# A nanobody against TonB

The target is TonB from Pedobacter frigoris, an energy transducer. The site combines a helix, the loop after it and neighbouring strands.

Target sequence: MDAQRDSASGKVVLSFFVDADGTVDDVKVERGVYPSLDQEAVRVVQASRGWIPGKQRGVPVRVKYNIPISFNLHR

Starting nanobody: QVQLVESGGGSAQPGGSLRLSCAVSGSILGILSVGWFRQAPGKQRELVARIFRFIEHTNYADSVKGRFTISRDNGWNTVYLQSNSLKPEDSAVYYCNVIKLIPGTPDSADYWGQGTQVTVSS

A model of the two together, with the target as the first chain:
Amino acid sequence: MDAQRDSASGKVVLSFFVDADGTVDDVKVERGVYPSLDQEAVRVVQASRGWIPGKQRGVPVRVKYNIPISFNLHR
Amino acid sequence: QVQLVESGGGSAQPGGSLRLSCAVSGSILGILSVGWFRQAPGKQRELVARIFRFIEHTNYADSVKGRFTISRDNGWNTVYLQSNSLKPEDSAVYYCNVIKLIPGTPDSADYWGQGTQVTVSS
């Protein structure tokens, strides 16, 4: 029986930061599915652009995200 | 290569609504996100909203939060900007932007449509 998580079926949970300038760094796998999918999730986040930085009292700040990266698994 | 065609622009009264569409044709493989930008005469092009494909996240400019909603169909063939409570300040050419992964790299490239005019009367 496959003990893989149902909620992570095609969803890799990553943590990363979006800095005050909108750049992404410190990408980590928090909940993986399998190595090749995890690597693709990291690549997707590293290649992402167009983030609006988080703000505290109107000032851009560095924010940590924990977000699922969803892929269409064809099984 | 993708091709982007915006539609749904036009004239509106203050407080009115328009629904903009971005038709995405060609290969959608590697599309990371789709954004709407706008440019008013004499101003720099500014991001209005962005929807990420694999990352479950959306961004909105402060100037449109609560009034505009970005969405897409299941196949990522069309991305929408529902623009409510329109103001004269929203008058601009609206452009669709696609960010697409460059295969085999952690890099991406931009693709742009030709734009659709939105005019909100004063």
């Amino acid at each position: 029986m496959d003990a893989q998580r149902d909620s992570a079926s095609g969803k890799v949970v990553l943590s990363f930061f979006v800095d005050a300038d909108g750049t992404v760094d410190d990408v980590k796998v928090e909940r993986g599915v399998y190595p090749s999918l995890d690597q693709e999730a990291v690549r997707v986040v590293q290649a992402s652009r167009g983030w609006i930085p988080g703000k505290q009292r109107g000032v851009p700040v560095r924010v940590k995200y924990n977000i699922p990266i969803s892929f269409n698994l064809h099984r | 290569q993708v091709q982007l065609v915006e539609s749904g622009g036009g004239s509106a009264q203050p407080g009115g609504s328009l629904r903009l569409s971005c038709a995405v044709s060609g290969s959608i493989l590697g599309i990371l996100s789709v954004g709407w930008f706008r440019q008013a005469p004499g101003k720099q092009r500014e991001l209005v909203a962005r929807i990420f494909r694999f990352i479950e996240h959306t961004n909105y400019a402060d100037s449109v939060k609560g009034r505009f909603t970005i969405s897409r169909d299941n196949g990522w063939n069309t991305v929408y900007l529902q623009s409510n409570s329109l103001k004269p300040e929203d008058s601009a050419v609206y452009y669709c932007n696609v960010i697409k992964l460059i295969p085999g790299t952690p890099d991406s490239a931009d693709y742009w449509g030709q734009g659709t005019q939105v005019t909100v009367s004063s």

All structures and binding outcomes here are computed estimates, not measurements. Numbering runs sequentially along each chain, without an antibody scheme, and residues belong to the nanobody unless marked as the target's. Each step is compared with the parent sequence, the best design so far, and its swaps carry forward only where stated.

## CDR2, CDR3 and the target loop

Q: True or false: F52V, P103T and P106N barely change predicted binding?

A: False; it deteriorates sharply. No reliable pose emerges. Valine may be too small to replace Phe52 against target Trp51, though losing two prolines could also reshape CDR3.

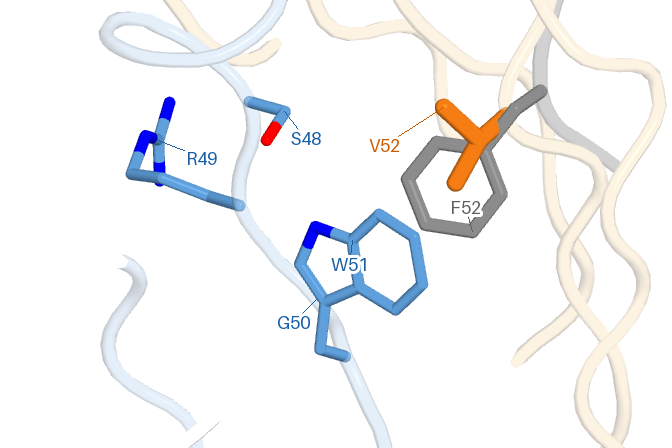
F52V overlaid on the parent pose, with the old side chain gray, the new one orange and target Ser48 to Trp51 blue. Each close-up shows one of several predicted models, with close polar atoms joined by dashes; a bond that most other predictions lack is treated as absent in the text.

Q: How is the F52Y, P106V, A109E variant predicted to bind?

A: More tightly, and it becomes the parent sequence. Tyr52 keeps a ring against target Trp51 and adds hydrogen bonds to the backbone of target Arg49 and Trp51. Val106 rests against target Arg43 and Gln46, which proline only grazes. Either change could help, while position 109 stays peripheral.

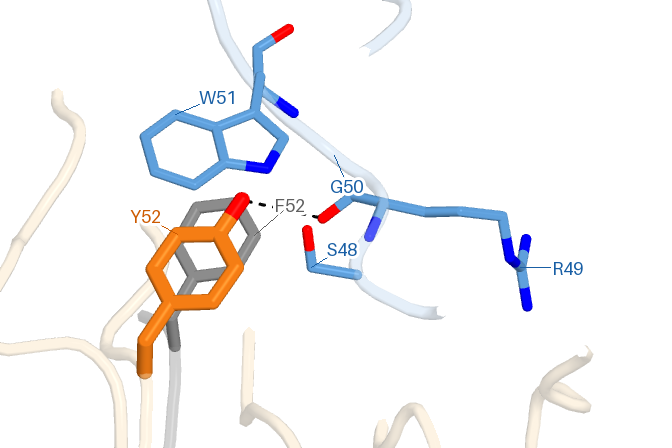
F52Y beside target Arg49 and Trp51.

Q: If I introduce Y52F, I102L and V106P, does predicted binding go down?

A: Yes, it drops. The tyrosine's hydrogen bonds and the valine's packing disappear, while position 102 still only brushes target Arg43. The two reversions are the likelier cause.

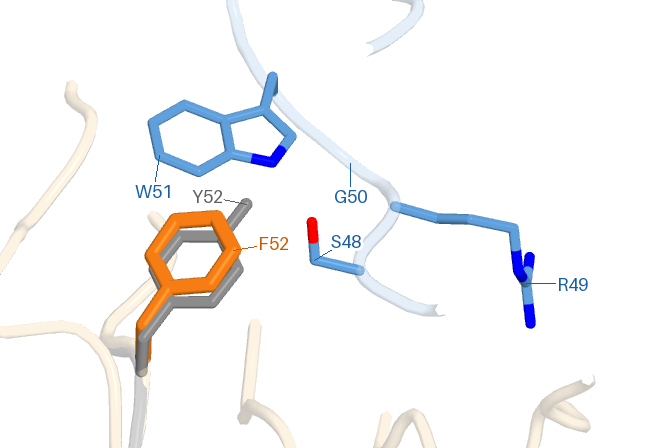
Y52F beside target Arg49 and Trp51.

Q: Is predicted binding stronger or weaker with G30F, T105R and S108L?

A: Much weaker, with no dependable pose. In the parent, Ser108 hydrogen-bonds to target Ala47 and Arg49, and the Thr105 backbone to target Arg43; Gly30 has no lasting contact. Bulkier side chains may disrupt this polar fit.

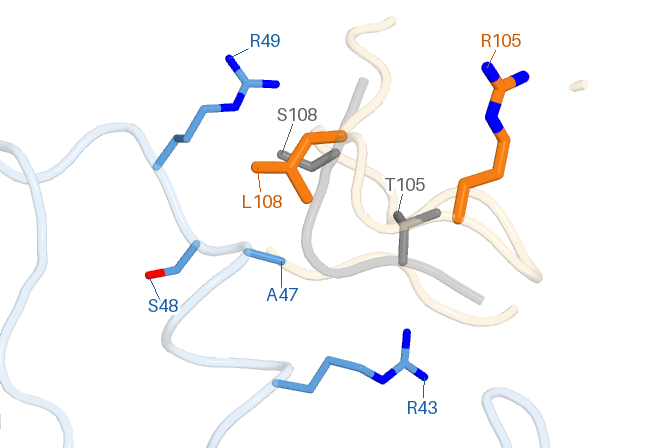
S108L and T105R overlaid on the parent pose, near target Arg43, Ala47 and Arg49.

## Between the target helix and strands

Q: True or false: F54L, P103Y and D110T leave predicted binding nearly unchanged?

A: False; it falls steeply. Thr110 cannot replace the aspartate's salt bridge to target Arg49, and Leu54 loses the ring's contact with target Phe71. Both losses may matter, and Tyr103 adds only a glancing touch on target Arg43.

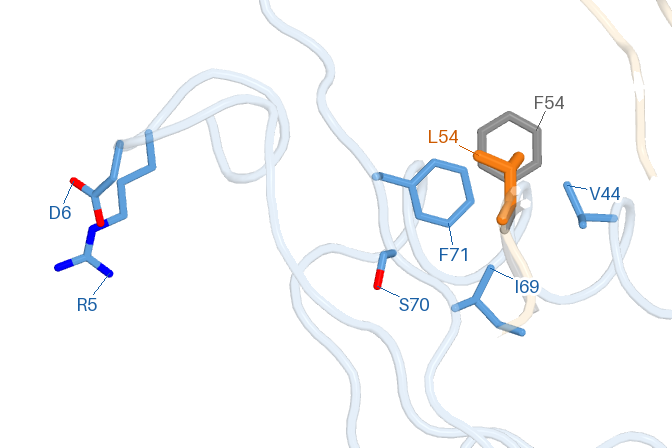
F54L near target Val44, Ser70 and Phe71.

Q: How should the L32M, F54I variant bind, according to the prediction?

A: More weakly than the parent. Position 32 trades target Val44 and Ala47 for Ser48, and position 54 trades target Val44 for Ile69. Glu56 also loses its hold on target Pro68. Leu101 gains helix contacts, apparently too little to compensate.

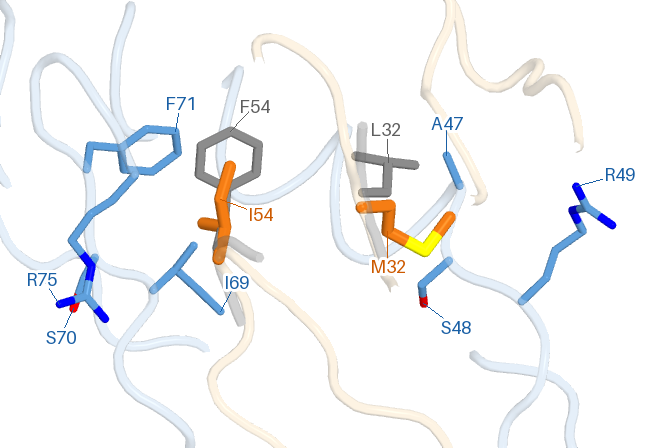
F54I and L32M near target Ser48, Ile69 and Phe71.

Q: Do G30E, Y52F and I55L lower predicted binding?

A: Yes, greatly. Ile55 reaches both helix and strand, whereas leucine, branched differently, loses target Val44 and Val45 on the helix. Shape may matter here, but the tyrosine's hydrogen bonds vanish too. Position 30 still has no stable partner.

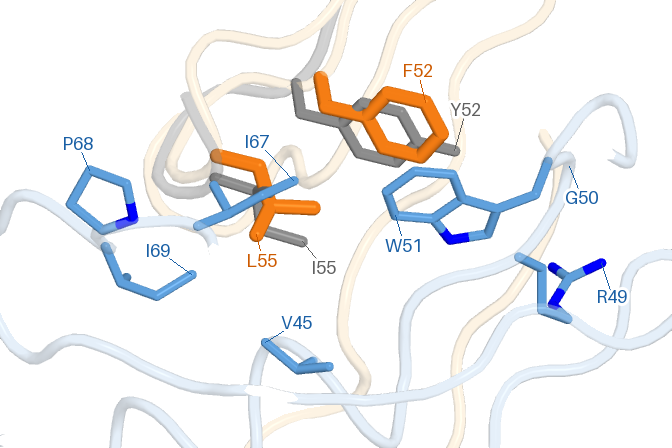
I55L and Y52F near target Val45, Trp51 and Ile67.

Q: Stronger or weaker: what is predicted for Y52I, D107N and S108T?

A: Far weaker, without a trustworthy pose. Ile52 lacks the ring and hydroxyl that engage the target loop, and the extra methyl of Thr108 might crowd the serine's hydrogen-bonding site. The parent's Asp107 only skims target Ala47.

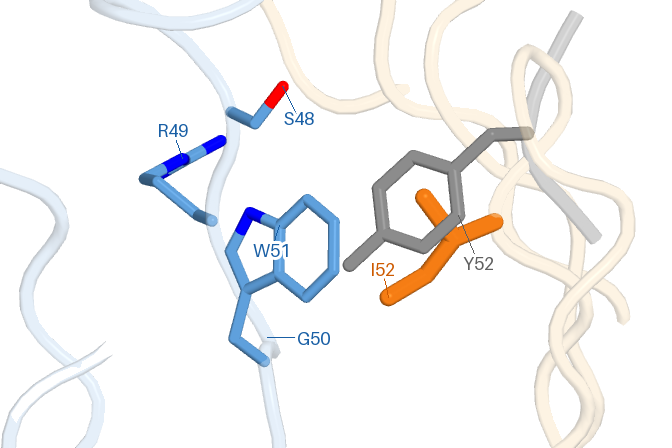
Y52I beside target Ser48 to Trp51.

Q: True or false: R50Q, E56L and H57T have little predicted effect?

A: False; modelled binding is much worse. Leu56 gives up a salt bridge to target Lys11 and hydrogen bonds to target Pro68 and Ser70, while Thr57 loses target Ile67. Gln50 exchanges packing on target Gly50 for a bond to the target Arg49 backbone. No single swap can be blamed.

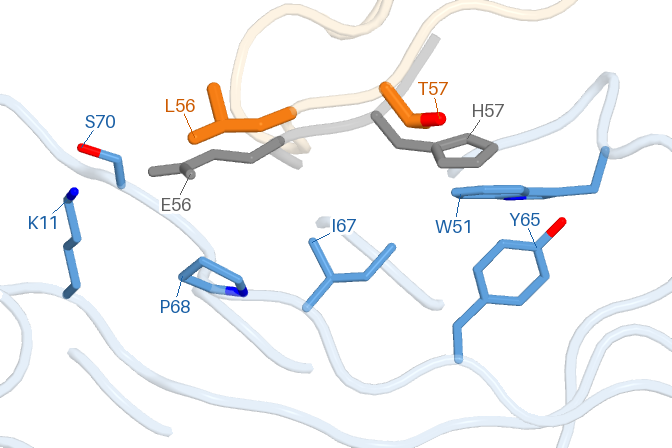
E56L and H57T near target Lys11, Trp51, Ile67 and Ser70.

## CDR1, CDR2 and the surface around target Trp51

Q: How does modelled binding of the L32N, Y52F, E56G variant compare?

A: It is tighter, and this becomes the parent sequence. Asn32 replaces leucine's nonpolar contacts with a hydrogen bond to the target Val44 backbone and packing on target Ser48. Phe52 lies against target Ser48 and Trp51, while Arg50 and Asn59 make new bonds to the target loop's backbone. These gains may outweigh losing the tyrosine's hydrogen bonds and all of Glu56's contacts.

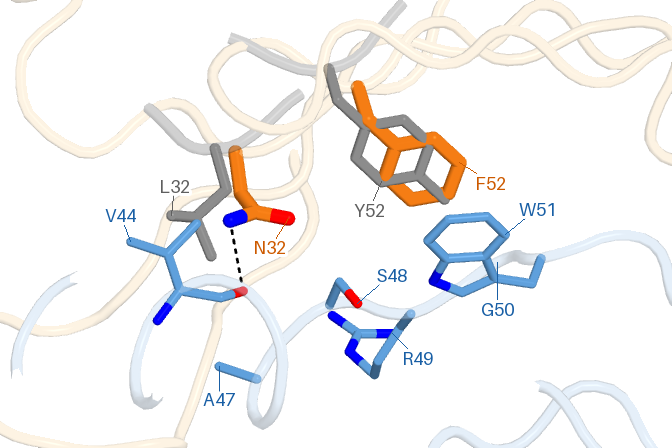
Y52F and L32N near target Val44, Ser48 and Trp51.

Q: If I add N59V and I99S, does predicted binding fall?

A: Yes, a long way. Val59 still touches target Ile52 but has no amide to bond with its backbone. The short Ser99 loses isoleucine's contact with target Arg49. Either loss could be responsible.

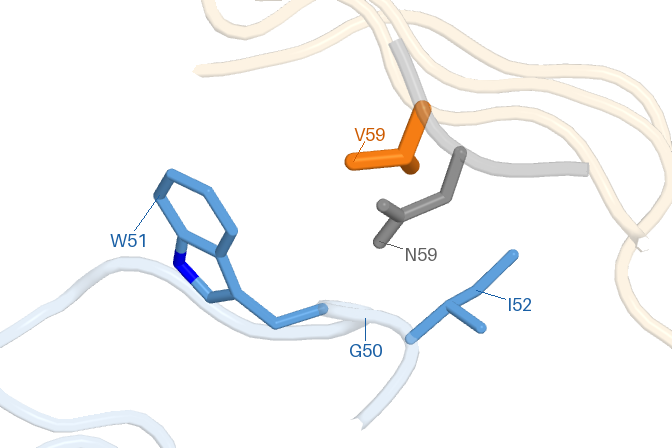
N59V beside target Gly50, Trp51 and Ile52.

Q: Do F54V and H57V make predicted binding stronger or weaker?

A: Stronger, and both join the parent sequence. Val54 keeps target Val44 but loses Phe71, and Val57 meets target Trp51 and Tyr65 as histidine does. Valine may suit that aromatic patch, but the contacts do not explain the gain.

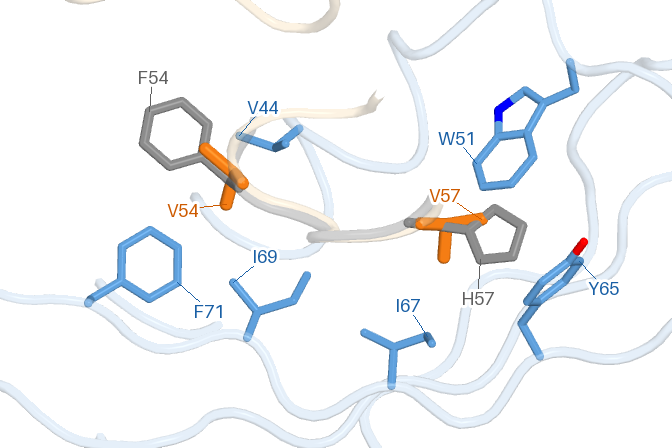
F54V and H57V near target Val44, Trp51, Tyr65 and Phe71.

## Along the target backbone

Q: True or false: N32M and N59M hardly alter predicted binding?

A: False; it deteriorates greatly. Both methionines find packing partners, but the asparagines' hydrogen bonds to the backbone of target Val44 and Ile52 are gone. Nonpolar contact seems a poor substitute.

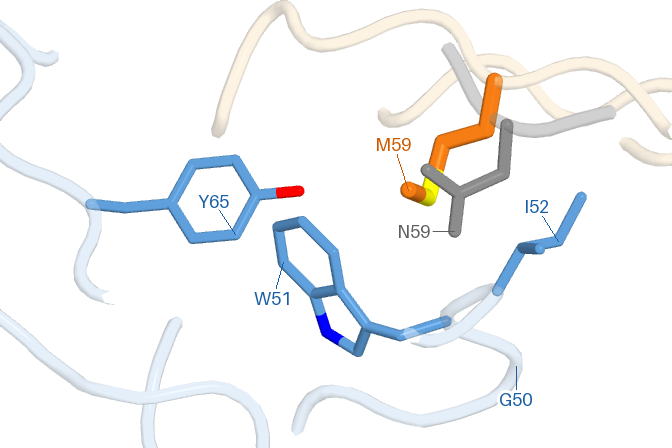
N59M beside target Trp51, Ile52 and Tyr65.

Q: How is the N32I, V106P, D107G variant expected to bind?

A: Far more weakly. Ile32 touches target Ala47 and Ser48 but forfeits the bond to target Val44. Pro106 and Leu101 lose their helix packing, which may add to the cost. Position 107 has no steady contact either way.

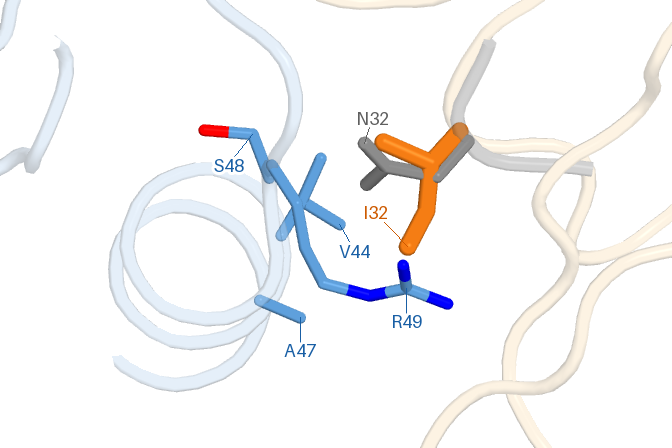
N32I beside target Val44, Ala47 and Ser48.

Q: Does predicted binding go down with F52L, G104Q and S108Y?

A: Yes, steeply, and no convincing pose remains. Leucine removes the ring facing target Trp51, and tyrosine may be too large where Ser108 bonds to target Arg49. Replacing Gly104, at the fringe of the interface, could also restrict CDR3.

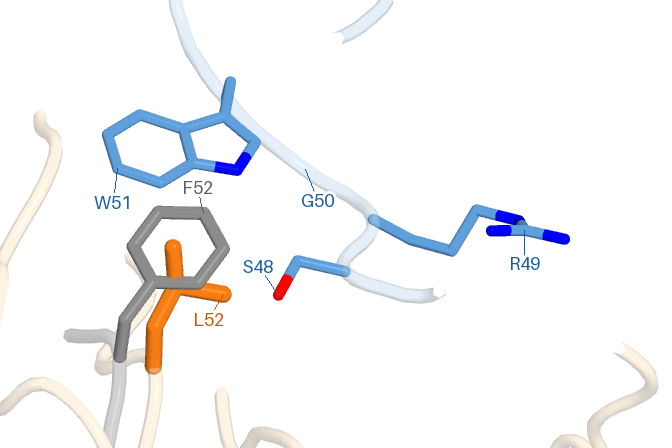
F52L beside target Ser48 to Trp51.

Q: Which word fits predicted binding with V54M, N59F and V106L: stronger or weaker?

A: Weaker, by a wide margin. All three larger side chains touch more of the target, yet positions 59 and 32 both lose their hydrogen bonds to its backbone. Added bulk apparently cannot repay that.

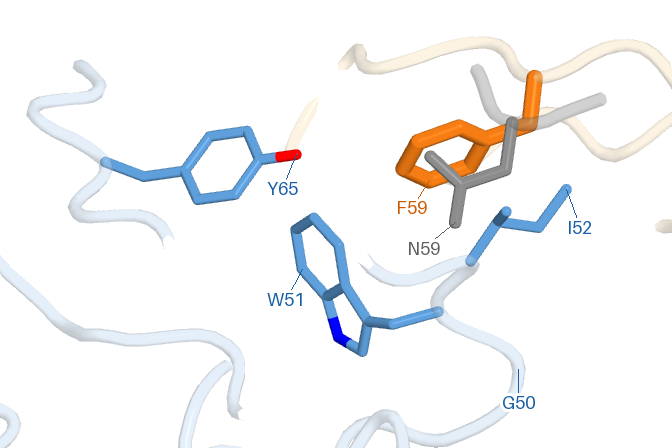
N59F beside target Trp51, Ile52 and Tyr65.

Q: True or false: predicted binding holds steady with F52M, N59L and T105L?

A: False; it drops sharply, and the pose is uncertain. Losing the Phe52 ring and Asn59 amide plausibly loosens the grip on the target loop. Thr105 bonds to target Arg43 through its own backbone, so that swap is harder to interpret.

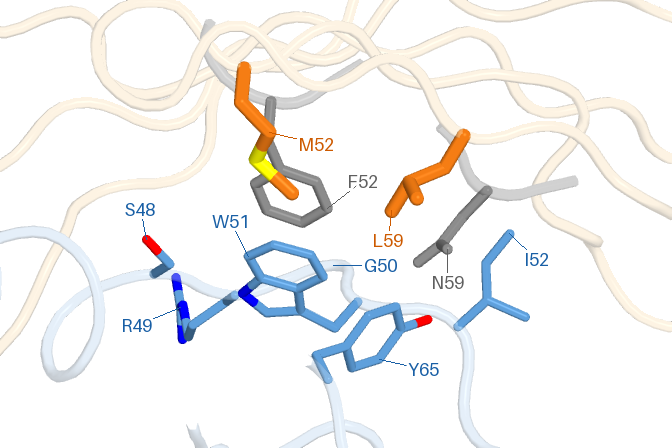
N59L and F52M near target Ser48, Trp51 and Ile52.

## The whole interface

The best design carries L32N, F54V, E56G, H57V, P106V and A109E. It is predicted to bind far better than the start, with a confidently modelled interface.

Final nanobody: QVQLVESGGGSAQPGGSLRLSCAVSGSILGINSVGWFRQAPGKQRELVARIFRVIGVTNYADSVKGRFTISRDNGWNTVYLQSNSLKPEDSAVYYCNVIKLIPGTVDSEDYWGQGTQVTVSS

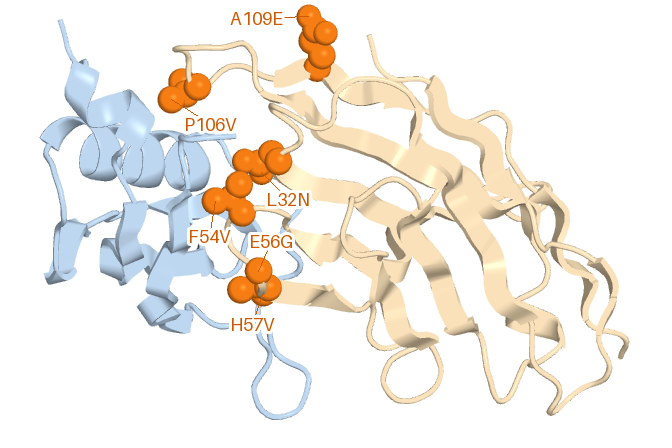
The final complex, with the target pale blue, the binder pale orange and side chains that differ from the start as orange spheres.

Because every step combines swaps, preferences at single positions are inferences. The predictions favor a nonpolar core against target Val44, Val45 and Trp51: an aromatic ring at 52, isoleucine at 55, and valines at 54 and 57. Around it, they favor asparagines at 32 and 59 to hydrogen-bond with the target backbone. In CDR3, they favor Val106 against the helix, with nonpolar Ile99, small polar Ser108 and acidic Asp110 surrounding target Arg49.

The predictions argue against nonaromatic residues at 52, hydrophobic replacements for either asparagine, larger side chains at 105 or 108, and losing the charge at 110. Above all, they disfavor extra packing that costs the asparagines their bonds to the target backbone.